# Fitting a nanobody to the helices of a DUF4404 protein

How does a binder cover an oily surface that has charges around it? This site on a DUF4404 family protein from Xanthomonadaceae is mostly helical, mixing leucine, methionine and aromatic rings with acidic and basic side chains. Burying the oily groups is generally favorable, while stripping water from an unpaired charge is costly.

The target sequence: MNATAALDRQALIDRLDELRNEGAISATEHAELLEHFDSMQRDLREEMARLEPEYSRRLRDDGQPAADHWLTEVAETLGRHYGEATRRLTQRLSAVTGVTH

The starting nanobody (VHH): DVQLVESGGGLVQPGGSLRLSCAYSGSTFFIVSIDWYRQAPGKERELVAGIGLLLAGLADSTNYADSVKGRFTISRDSAKNTVYLQMNSLKPEDTAVYYCNARFSFLVVKKDYWGQGTQVTVSS

This is the structural model for those sequences.
């Protein structure tokens, strides 16, 4: 079971197709958003491979509450990074950024 | 750690409206969903409405329990780090403590974060 499978590619495709069909995004914007997602997934896979050994060491040495806390802090930092990258892309796609604002 | 604080509960007449707020802290990038649950006395906690966060919230999706469809609306204001539950056409059966839940997933760590709850009472 993959820890990042929660970034569900099929669910994203379905949602982007809905936005495209509604005319909220263009075909070009649809492609850009999907490529952005795929690029983030590749980068996250590399980060997770780097993080798994360190998490295992902390779990062994410091116990589950401490290891989980550390991993949550790492996730917060990564989340800010990828969230900013996503926001930069969507600033050019104003119709998409209006979904929750 | 993610913190959740609910607000907006109270006493309301049947047919009335309330808006619940769930303020959250921290990044939602690895939060899979933010959901409202409710629990009436003597009953199990049940899902009311949820927002699935896709692509760091860019492509949010919503879902509702059958019993609230058409009456309740879940929404999110990412600038305010808040999820709302607009409850219209309230019925006595909606009386419960309403809880906000955030589901975190990163690597092997899966966690549910819960708020303390807010009481909604629908009574004439």
């Amino acid at each position: 079971m993959n820890a990042t499978a929660a970034l569900d590619r099929q669910a994203l495709i379905d949602r982007l197709d809905e936005l495209r069909n509604e005319g909220a995004i263009s075909a070009t914007e649809h492609a850009e958003l999907l490529e952005h997602f795929d690029s983030m997934q590749r980068d996250l896979r590399e980060e997770m491979a780097r993080l798994e050994p360190e998490y295992s060491r902390r779990l062994r040495d410091d116990g589950q509450p401490a290891a989980d806390h550390w991993l949550t802090e790492v996730a917060e930092t990564l989340g800010r990074h990828y969230g900013e990258a996503t926001r930069r892309l969507t600033q050019r796609l104003s119709a998409v950024t209006g979904v929750t604002h | 750690d993610v913190q959740l604080v609910e607000s907006g509960g109270g006493l309301v007449q049947p047919g009335g409206s309330l808006r619940l707020s769930c303020a959250y802290s921290g990044s939602t990038f690895f939060i899979v969903s933010i959901d409202w649950y409710r629990q009436a006395p003597g009953k199990e906690r049940e899902l009311v409405a949820g927002i699935g966060l896709l692509l760091a919230g860019l492509a949010d999706s919503t879902n509702y329990a059958d019993s609230v469809k058409g009456r309740f609306t879940i929404s999110r204001d990412s600038a305010k780090n808040t999820v709302y539950l607009q409850m219209n056409s309230l019925k006595p059966e909606d009386t419960a403590v309403y809880y906000c839940n955030a589901r975190f997933s990163f690597l092997v760590v899966k966690k549910d974060y819960w708020g303390q709850g807010t009481q909604v009472t629908v009574s004439s």

All structures and binding effects here are computed, and none is measured. Numbering runs sequentially along each chain, without an antibody scheme, and residues belong to the binder unless labeled as the target's.

Initially, F29 and F30 in CDR1 meet target L44 and G79, L55 in CDR2 meets target L12, F37 and M40, and CDR3 reaches target Y55, L71 and A75. Each candidate is made from, and compared with, the baseline: the best design so far.

## F30H/L58F

Is F30H/L58F a gain-of-affinity change? No, predicted affinity falls sharply, and the baseline stays. F30 lies against target L44, A75, L78 and G79, and L58 against target L33, T90 and V96. Histidine may be too polar for the first patch, but the candidate cannot be placed reliably, and either change could be responsible.

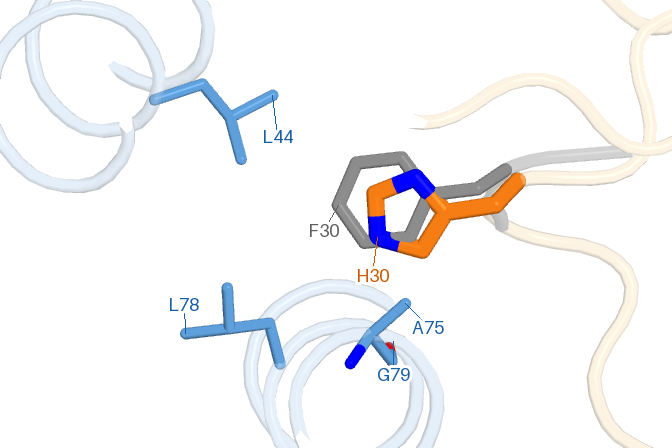
F30H is shown with the old side chain gray, the new one orange, and target L44, A75, L78 and G79 blue. Dashes in these pictures mark polar contacts in a single prediction; the discussion ignores those that don't recur across predictions.

## F30V/V108Y

Which direction does binding move with F30V/V108Y? Steeply downward, by prediction, so neither is kept. Valine offers less surface to the patch under F30, while tyrosine adds bulk where V108 meets target Y55. Underfilling and crowding are both plausible, with no dependable complex to distinguish them.

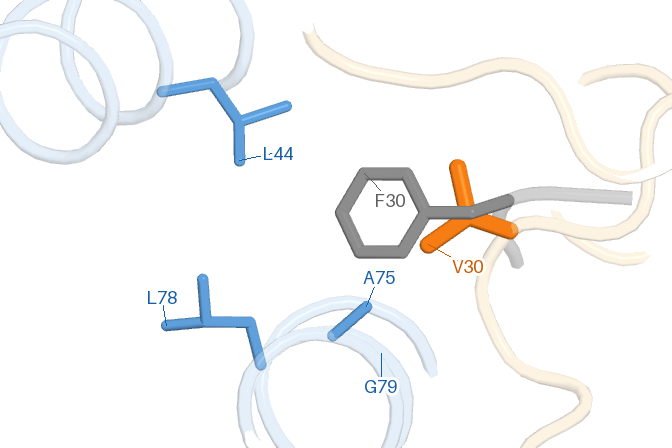
F30V is laid onto the earlier pose beside target L44, A75, L78 and G79.

## S27R/A59Y/F104Y/Y113F

Might S27R/A59Y/F104Y/Y113F bind more poorly? Yes, much poorer binding is expected. In the baseline, the S27 backbone hydrogen-bonds to target E76, A59 meets target R15, F104 covers target T72 and A75, and Y113 grazes that threonine. Enlarging the close-fitting residues may crowd them, though the new geometry is uncertain.

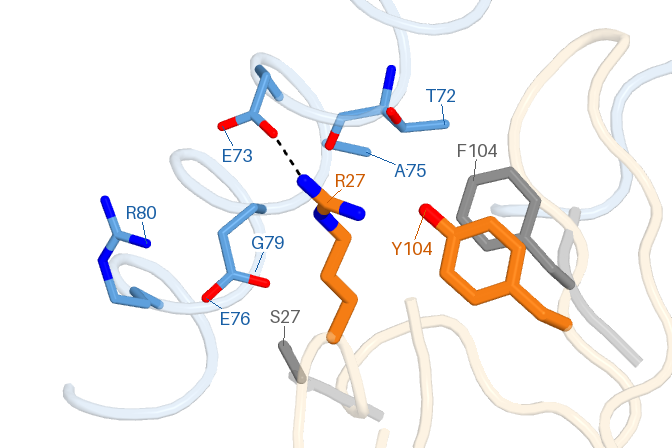
S27R/F104Y appears with target T72, A75, E76 and G79.

## S33T/L55F/S105G/V108P

Is S33T/L55F/S105G/V108P worth making? Probably not; binding is predicted to fall. F55 keeps leucine's partners, adding target H36 and a backbone hydrogen bond with target A6. However, G105 loses serine's bond to the target A3 backbone, and L107 leaves target L71, which may outweigh those gains. Position 108 still meets target Y55, and 33 remains without a steady partner.

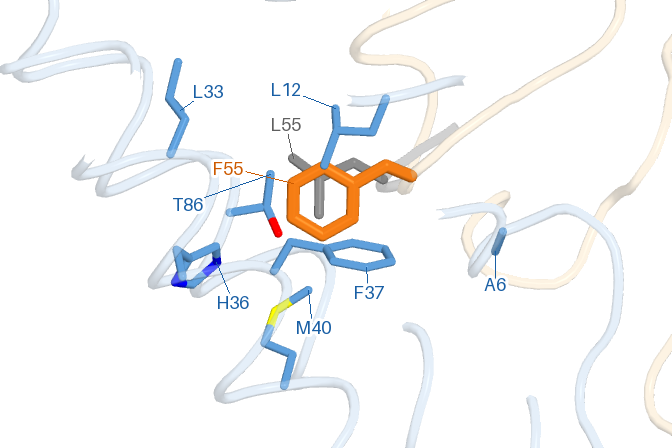
L55F is shown among target A6, L12, H36, F37 and M40.

## G26R/S27H/F29T/F30Y

Does G26R/S27H/F29T/F30Y raise affinity? No, computed affinity drops greatly, and no trustworthy arrangement emerges. G26 and S27, both near target E76, become bulky. Threonine removes the ring lying on target M40, L44, G79 and Y82, and tyrosine brings a hydroxyl to the oily surroundings of F30. Any of these could hurt.

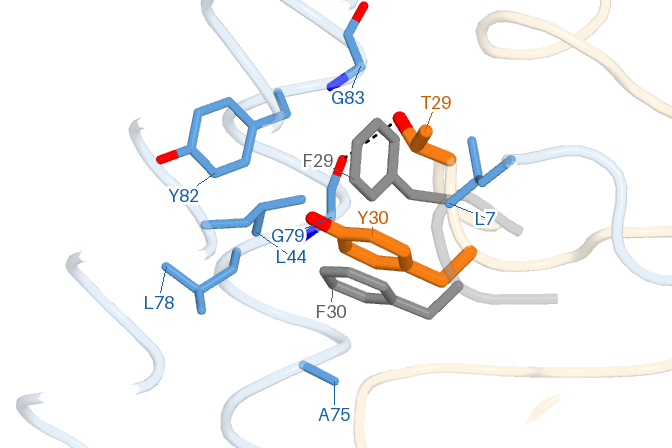
F29T/F30Y appears with target L44, A75, G79 and Y82.

## F106M/V108I

Where does F106M/V108I take binding? Downward, in the prediction. M106 retains target M48, L71 and A75 but loses target L51 and L78, while F30 slips off target G79. I108 meets target Y55 as valine does, so the missing ring is the likelier cause.

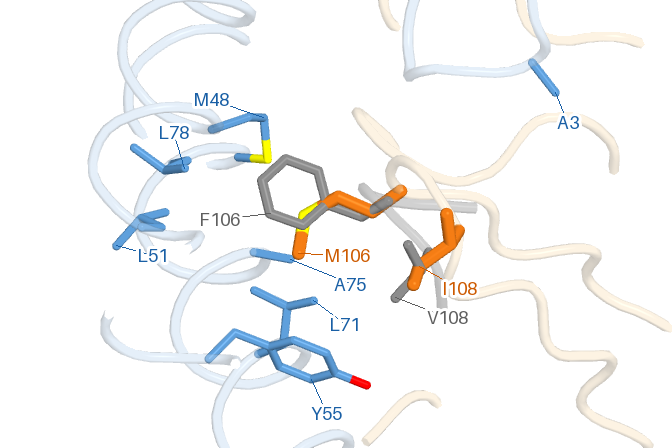
F106M/V108I is drawn with target M48, L51, Y55, L71 and L78.

## V32I/L55F/F104R/S105R

Should we expect weaker binding from V32I/L55F/F104R/S105R? Yes, it is predicted to be far weaker. V32, beside target A6, and L55 both grow. Arginines replace the ring over target T72 and A75 and the serine bonded to target A3. Burying their charges could be costly, but no reliable structure confirms this.

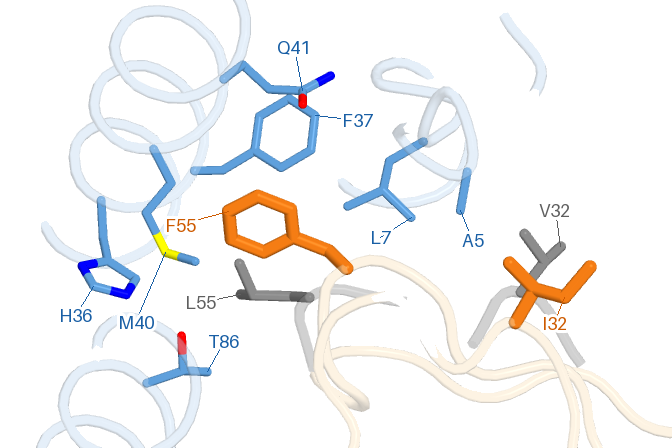
V32I/L55F appears with target A5, L7, F37 and M40.

## I34M/V108P

Would I34M/V108P be worthwhile? Probably, yes. A gain in binding is predicted, and this becomes the baseline. P108 keeps target Y55 and adds target L71, while L107 trades target M48 and L71 for target N2. Position 34 has no steady contact before or after. Proline may shape the loop favorably, but it also appears in an earlier losing candidate, so its companions seem to matter.

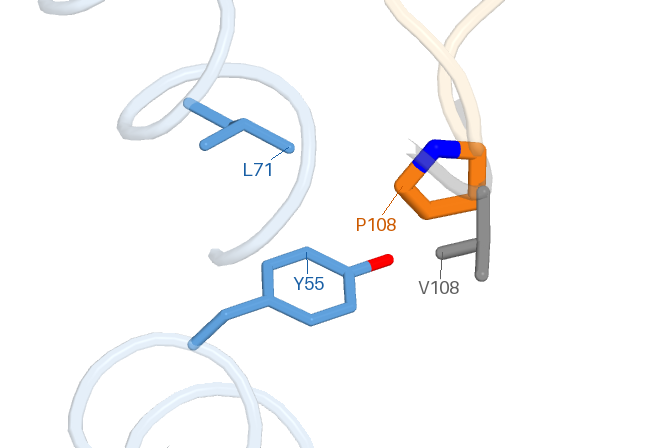
V108P is shown beside target Y55 and L71.

## S27E/F104T

Is S27E/F104T a gain-of-affinity change? No, a large loss is predicted, without a credible placement. S27 hydrogen-bonds to target E76 and the target G79 backbone, so glutamate there may face repulsion from the neighboring acid. Threonine also removes the ring covering target T72 and A75.

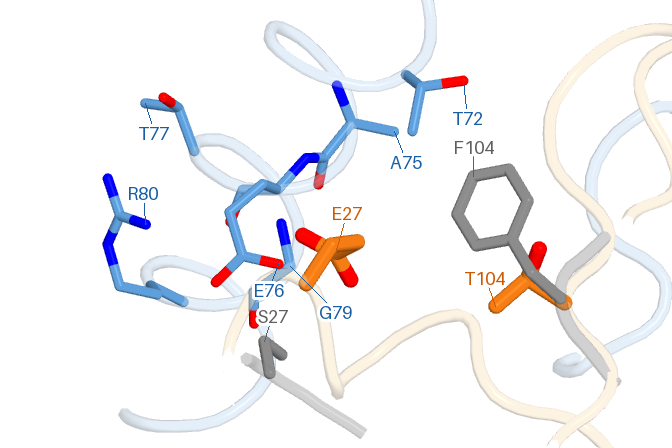
S27E/F104T is laid onto the earlier pose near target T72, A75, E76 and G79.

## L53F/L107P

Which way does binding go with L53F/L107P? Upward, by computation, and both changes carry forward. F53 loses leucine's faint touch on target A6, and P107 keeps target N2 and A3. Elsewhere, F106 leaves target M48 and P108 leaves target L71. These contacts do not explain the gain; consecutive prolines might stiffen CDR3 usefully.

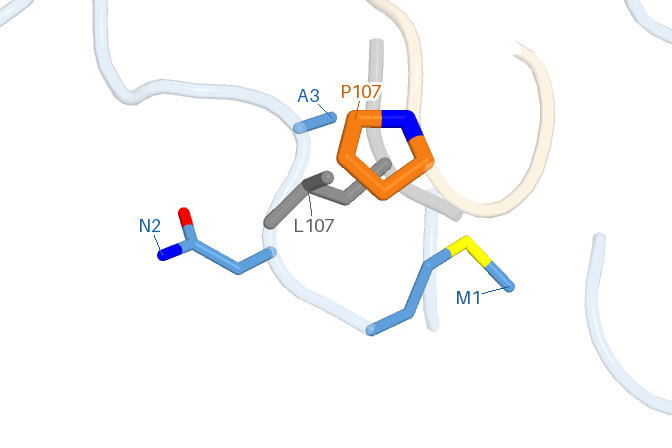
L107P appears beside target M1, N2 and A3.

## S27G/F53Q

Might S27G/F53Q bind less well? Yes, poorer binding is expected. G27 loses the hydrogen bonds to target E76 and G79, perhaps because glycine loosens the loop. The D1 backbone bonds to target E76 instead, bringing like charges together, and F30 gains target Y82. Neither residue at 53 has a steady partner.

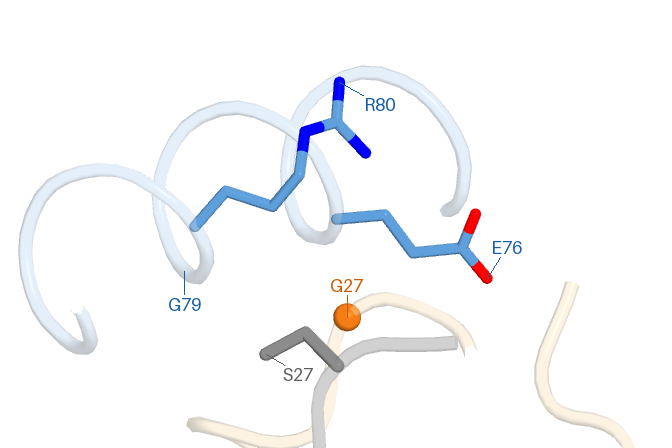
S27G is drawn with target E76, G79 and R80.

## F30W/V32T/L54H/S105Q

Is F30W/V32T/L54H/S105Q worth a try? Probably, yes; predicted binding improves, making this the baseline. W30 keeps target L44, A75 and G79, trades target L78 for M1 and Y82, and hydrogen-bonds to the target A75 backbone. H54 gives up target L7 and A11, while 32 and 105 have little contact either way. Tryptophan's broad ring and NH donor plausibly help, although no candidate isolates them.

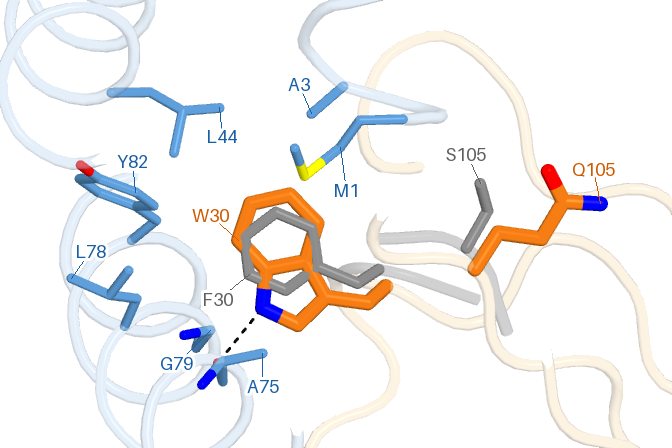
F30W/S105Q appears with target M1, A3, L44, A75 and Y82.

## V109T/Y113N

Does V109T/Y113N increase affinity? No, modeled affinity falls a long way. T109 loses valine's contact with target D68 and L71, and N113 no longer brushes target T72. The binder shifts, breaking the S27 hydrogen bonds. Threonine resembles valine in shape, so added polarity is a suspect, alongside the lost tyrosine ring.

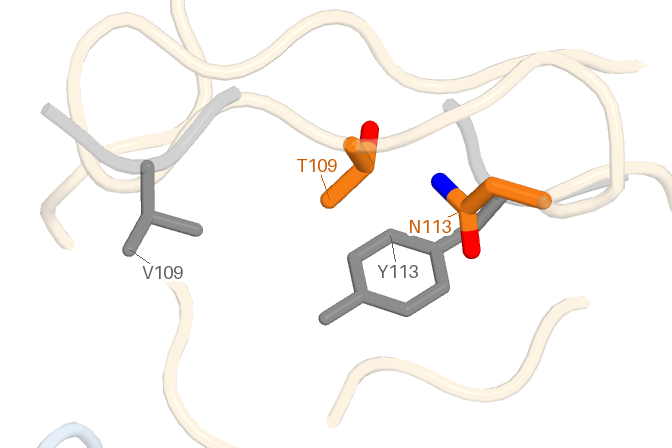
V109T/Y113N is shown with the old binder laid onto the new pose.

## L55G/P107H

In which direction does L55G/P107H move binding? Sharply downward, as computed. L55 now rests on target L12 and R15, whereas glycine merely skims target L7 and D8. H107 exchanges proline's faint contacts for target N2. The binder moves and S27 loses its hydrogen bonds, possibly because a CDR2 anchor is gone.

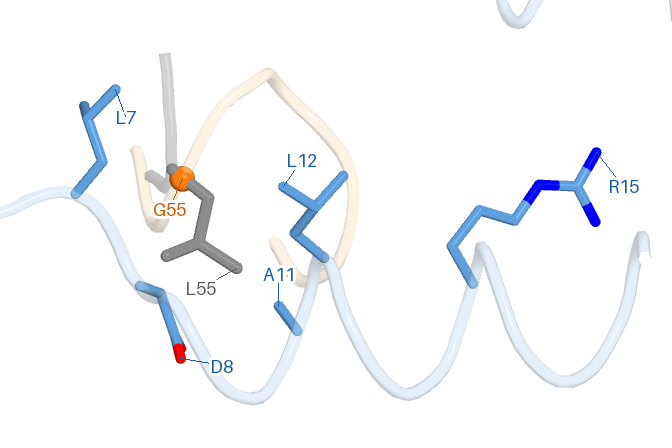
L55G appears with target L7, D8, L12 and R15.

## T32D/L55D

Could T32D/L55D weaken binding? Yes, a severe loss is expected. D55 abandons target L12 and R15 and sits near target D8, suggesting charge repulsion on top of lost hydrophobic contact. Position 32 still has no steady partner, and the binder shifts at the expense of the S27 hydrogen bonds.

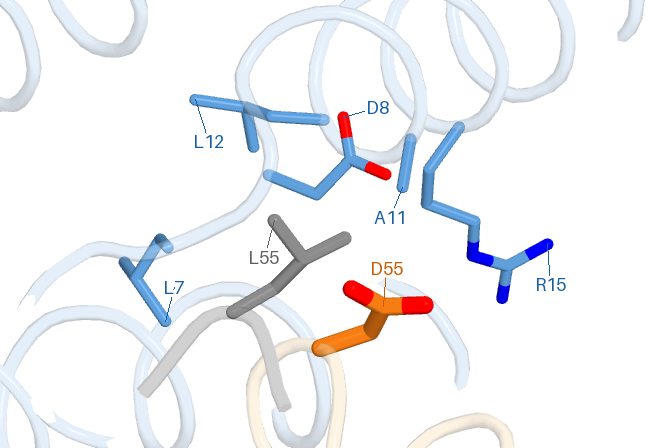
L55D is drawn among target D8, A11, L12 and R15.

## W30M/K111S

Would W30M/K111S pay off? Probably not; binding is predicted to fall steeply, and the complex is uncertain. Methionine lacks both the ring that meets target L44 and Y82 and the NH available to target A75. K111 only grazes target T72, making position 30 the stronger suspect.

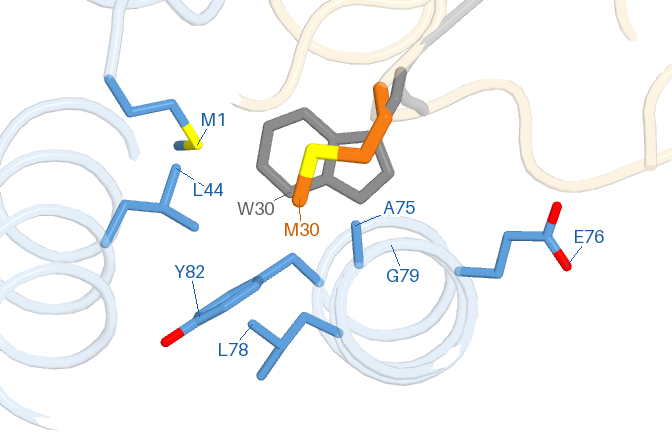
W30M appears with target M1, L44, A75, G79 and Y82.

## S27T/F106L

Does S27T/F106L bring a gain in affinity? No, predicted affinity declines. T27 keeps the bond to target E76 but loses that to target G79. L106 retains target M48 and L71 and adds target A3, but gives up target M1, L44 and A75, while W30 leaves target Y82. Leucine may cover this surface less fully than a ring.

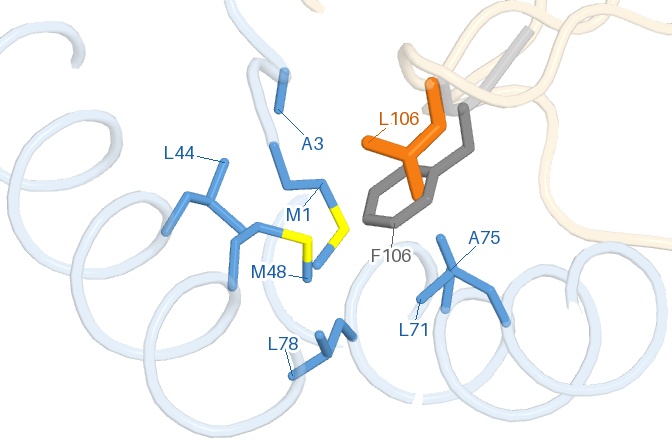
F106L is shown among target M1, L44, M48, L71 and A75.

## F29P/L55I

Where does binding go with F29P/L55I? Far downward, in the model. F29 spans target M40, G79, Y82 and G83, of which proline keeps only G79. I55 moves from target L12 and R15 to target F37 and M40, and the shifted binder loses the S27 hydrogen bonds. Lost ring surface and altered loop shape may both contribute.

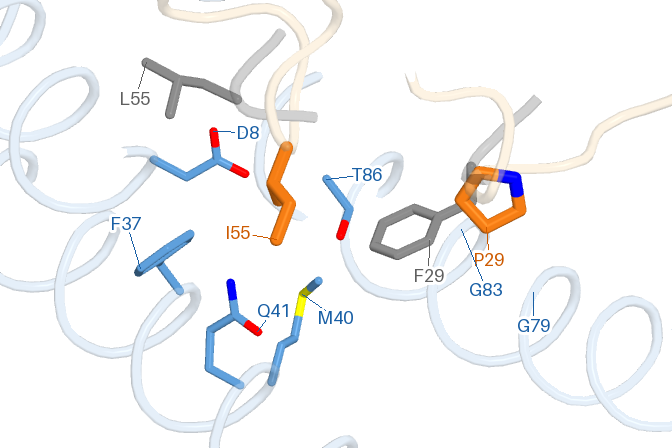
F29P/L55I appears with target F37, M40, G79 and G83.

## F53M/L58T

Might F53M/L58T bind more poorly? Yes, far poorer binding is expected. L58 lies on target F37, its backbone bonded to target R15; T58 meets target A11 instead, and M53 only brushes target A5. As the binder shifts, F29 leaves target M40, W30 leaves target Y82, and S27 loses its bond to target E76. A shorter, more polar residue at 58 may unseat the wider interface.

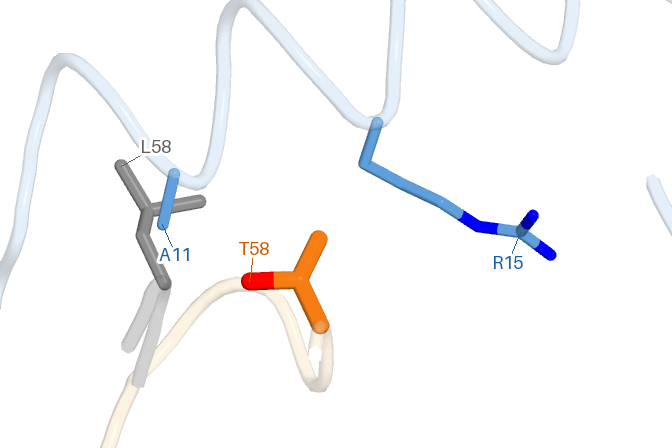
L58T is shown near target A11 and R15, with the old binder laid onto the new pose.

## What this target wants from a binder

The best design combines I34M/V108P, L53F/L107P and F30W/V32T/L54H/S105Q. It is predicted to bind far better than the start, with a confidently modeled interface.

Its sequence: DVQLVESGGGLVQPGGSLRLSCAYSGSTFWITSMDWYRQAPGKERELVAGIGFHLAGLADSTNYADSVKGRFTISRDSAKNTVYLQMNSLKPEDTAVYYCNARFQFPPVKKDYWGQGTQVTVSS

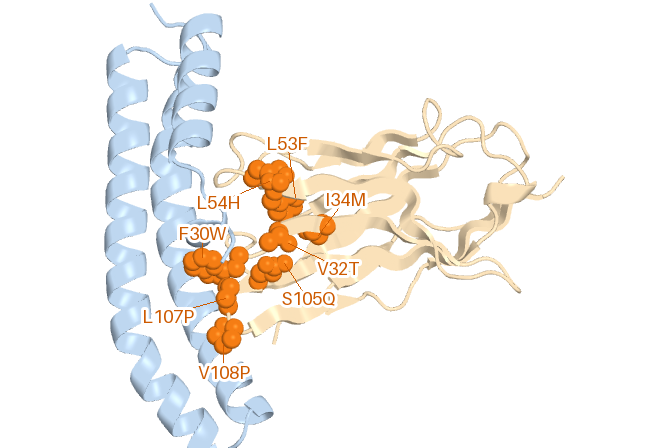
The final complex shows the target pale blue, the binder pale orange, and side chains that differ from the start as orange spheres.

Because the changes come in groups, preferences at single positions remain inferences. The predictions favor an aromatic center: F29 against target M40 and Y82, W30 against target L44 and bonded to the target A75 backbone, F104 over target T72, and F106 against target M48 and L71. The small target residues A75 and G79 probably leave room for rings to lie close to the helix.

Around that center, they favor serine at 27 for hydrogen bonding, leucines at 55 and 58 for the patch around target L12, R15 and F37, and compact nonpolar residues in CDR3, with P108 on target Y55 and V109 on target L71. They disfavor candidates that remove the central rings, make 55, 58 or 109 polar, or bring acidic side chains close to target D8 or E76.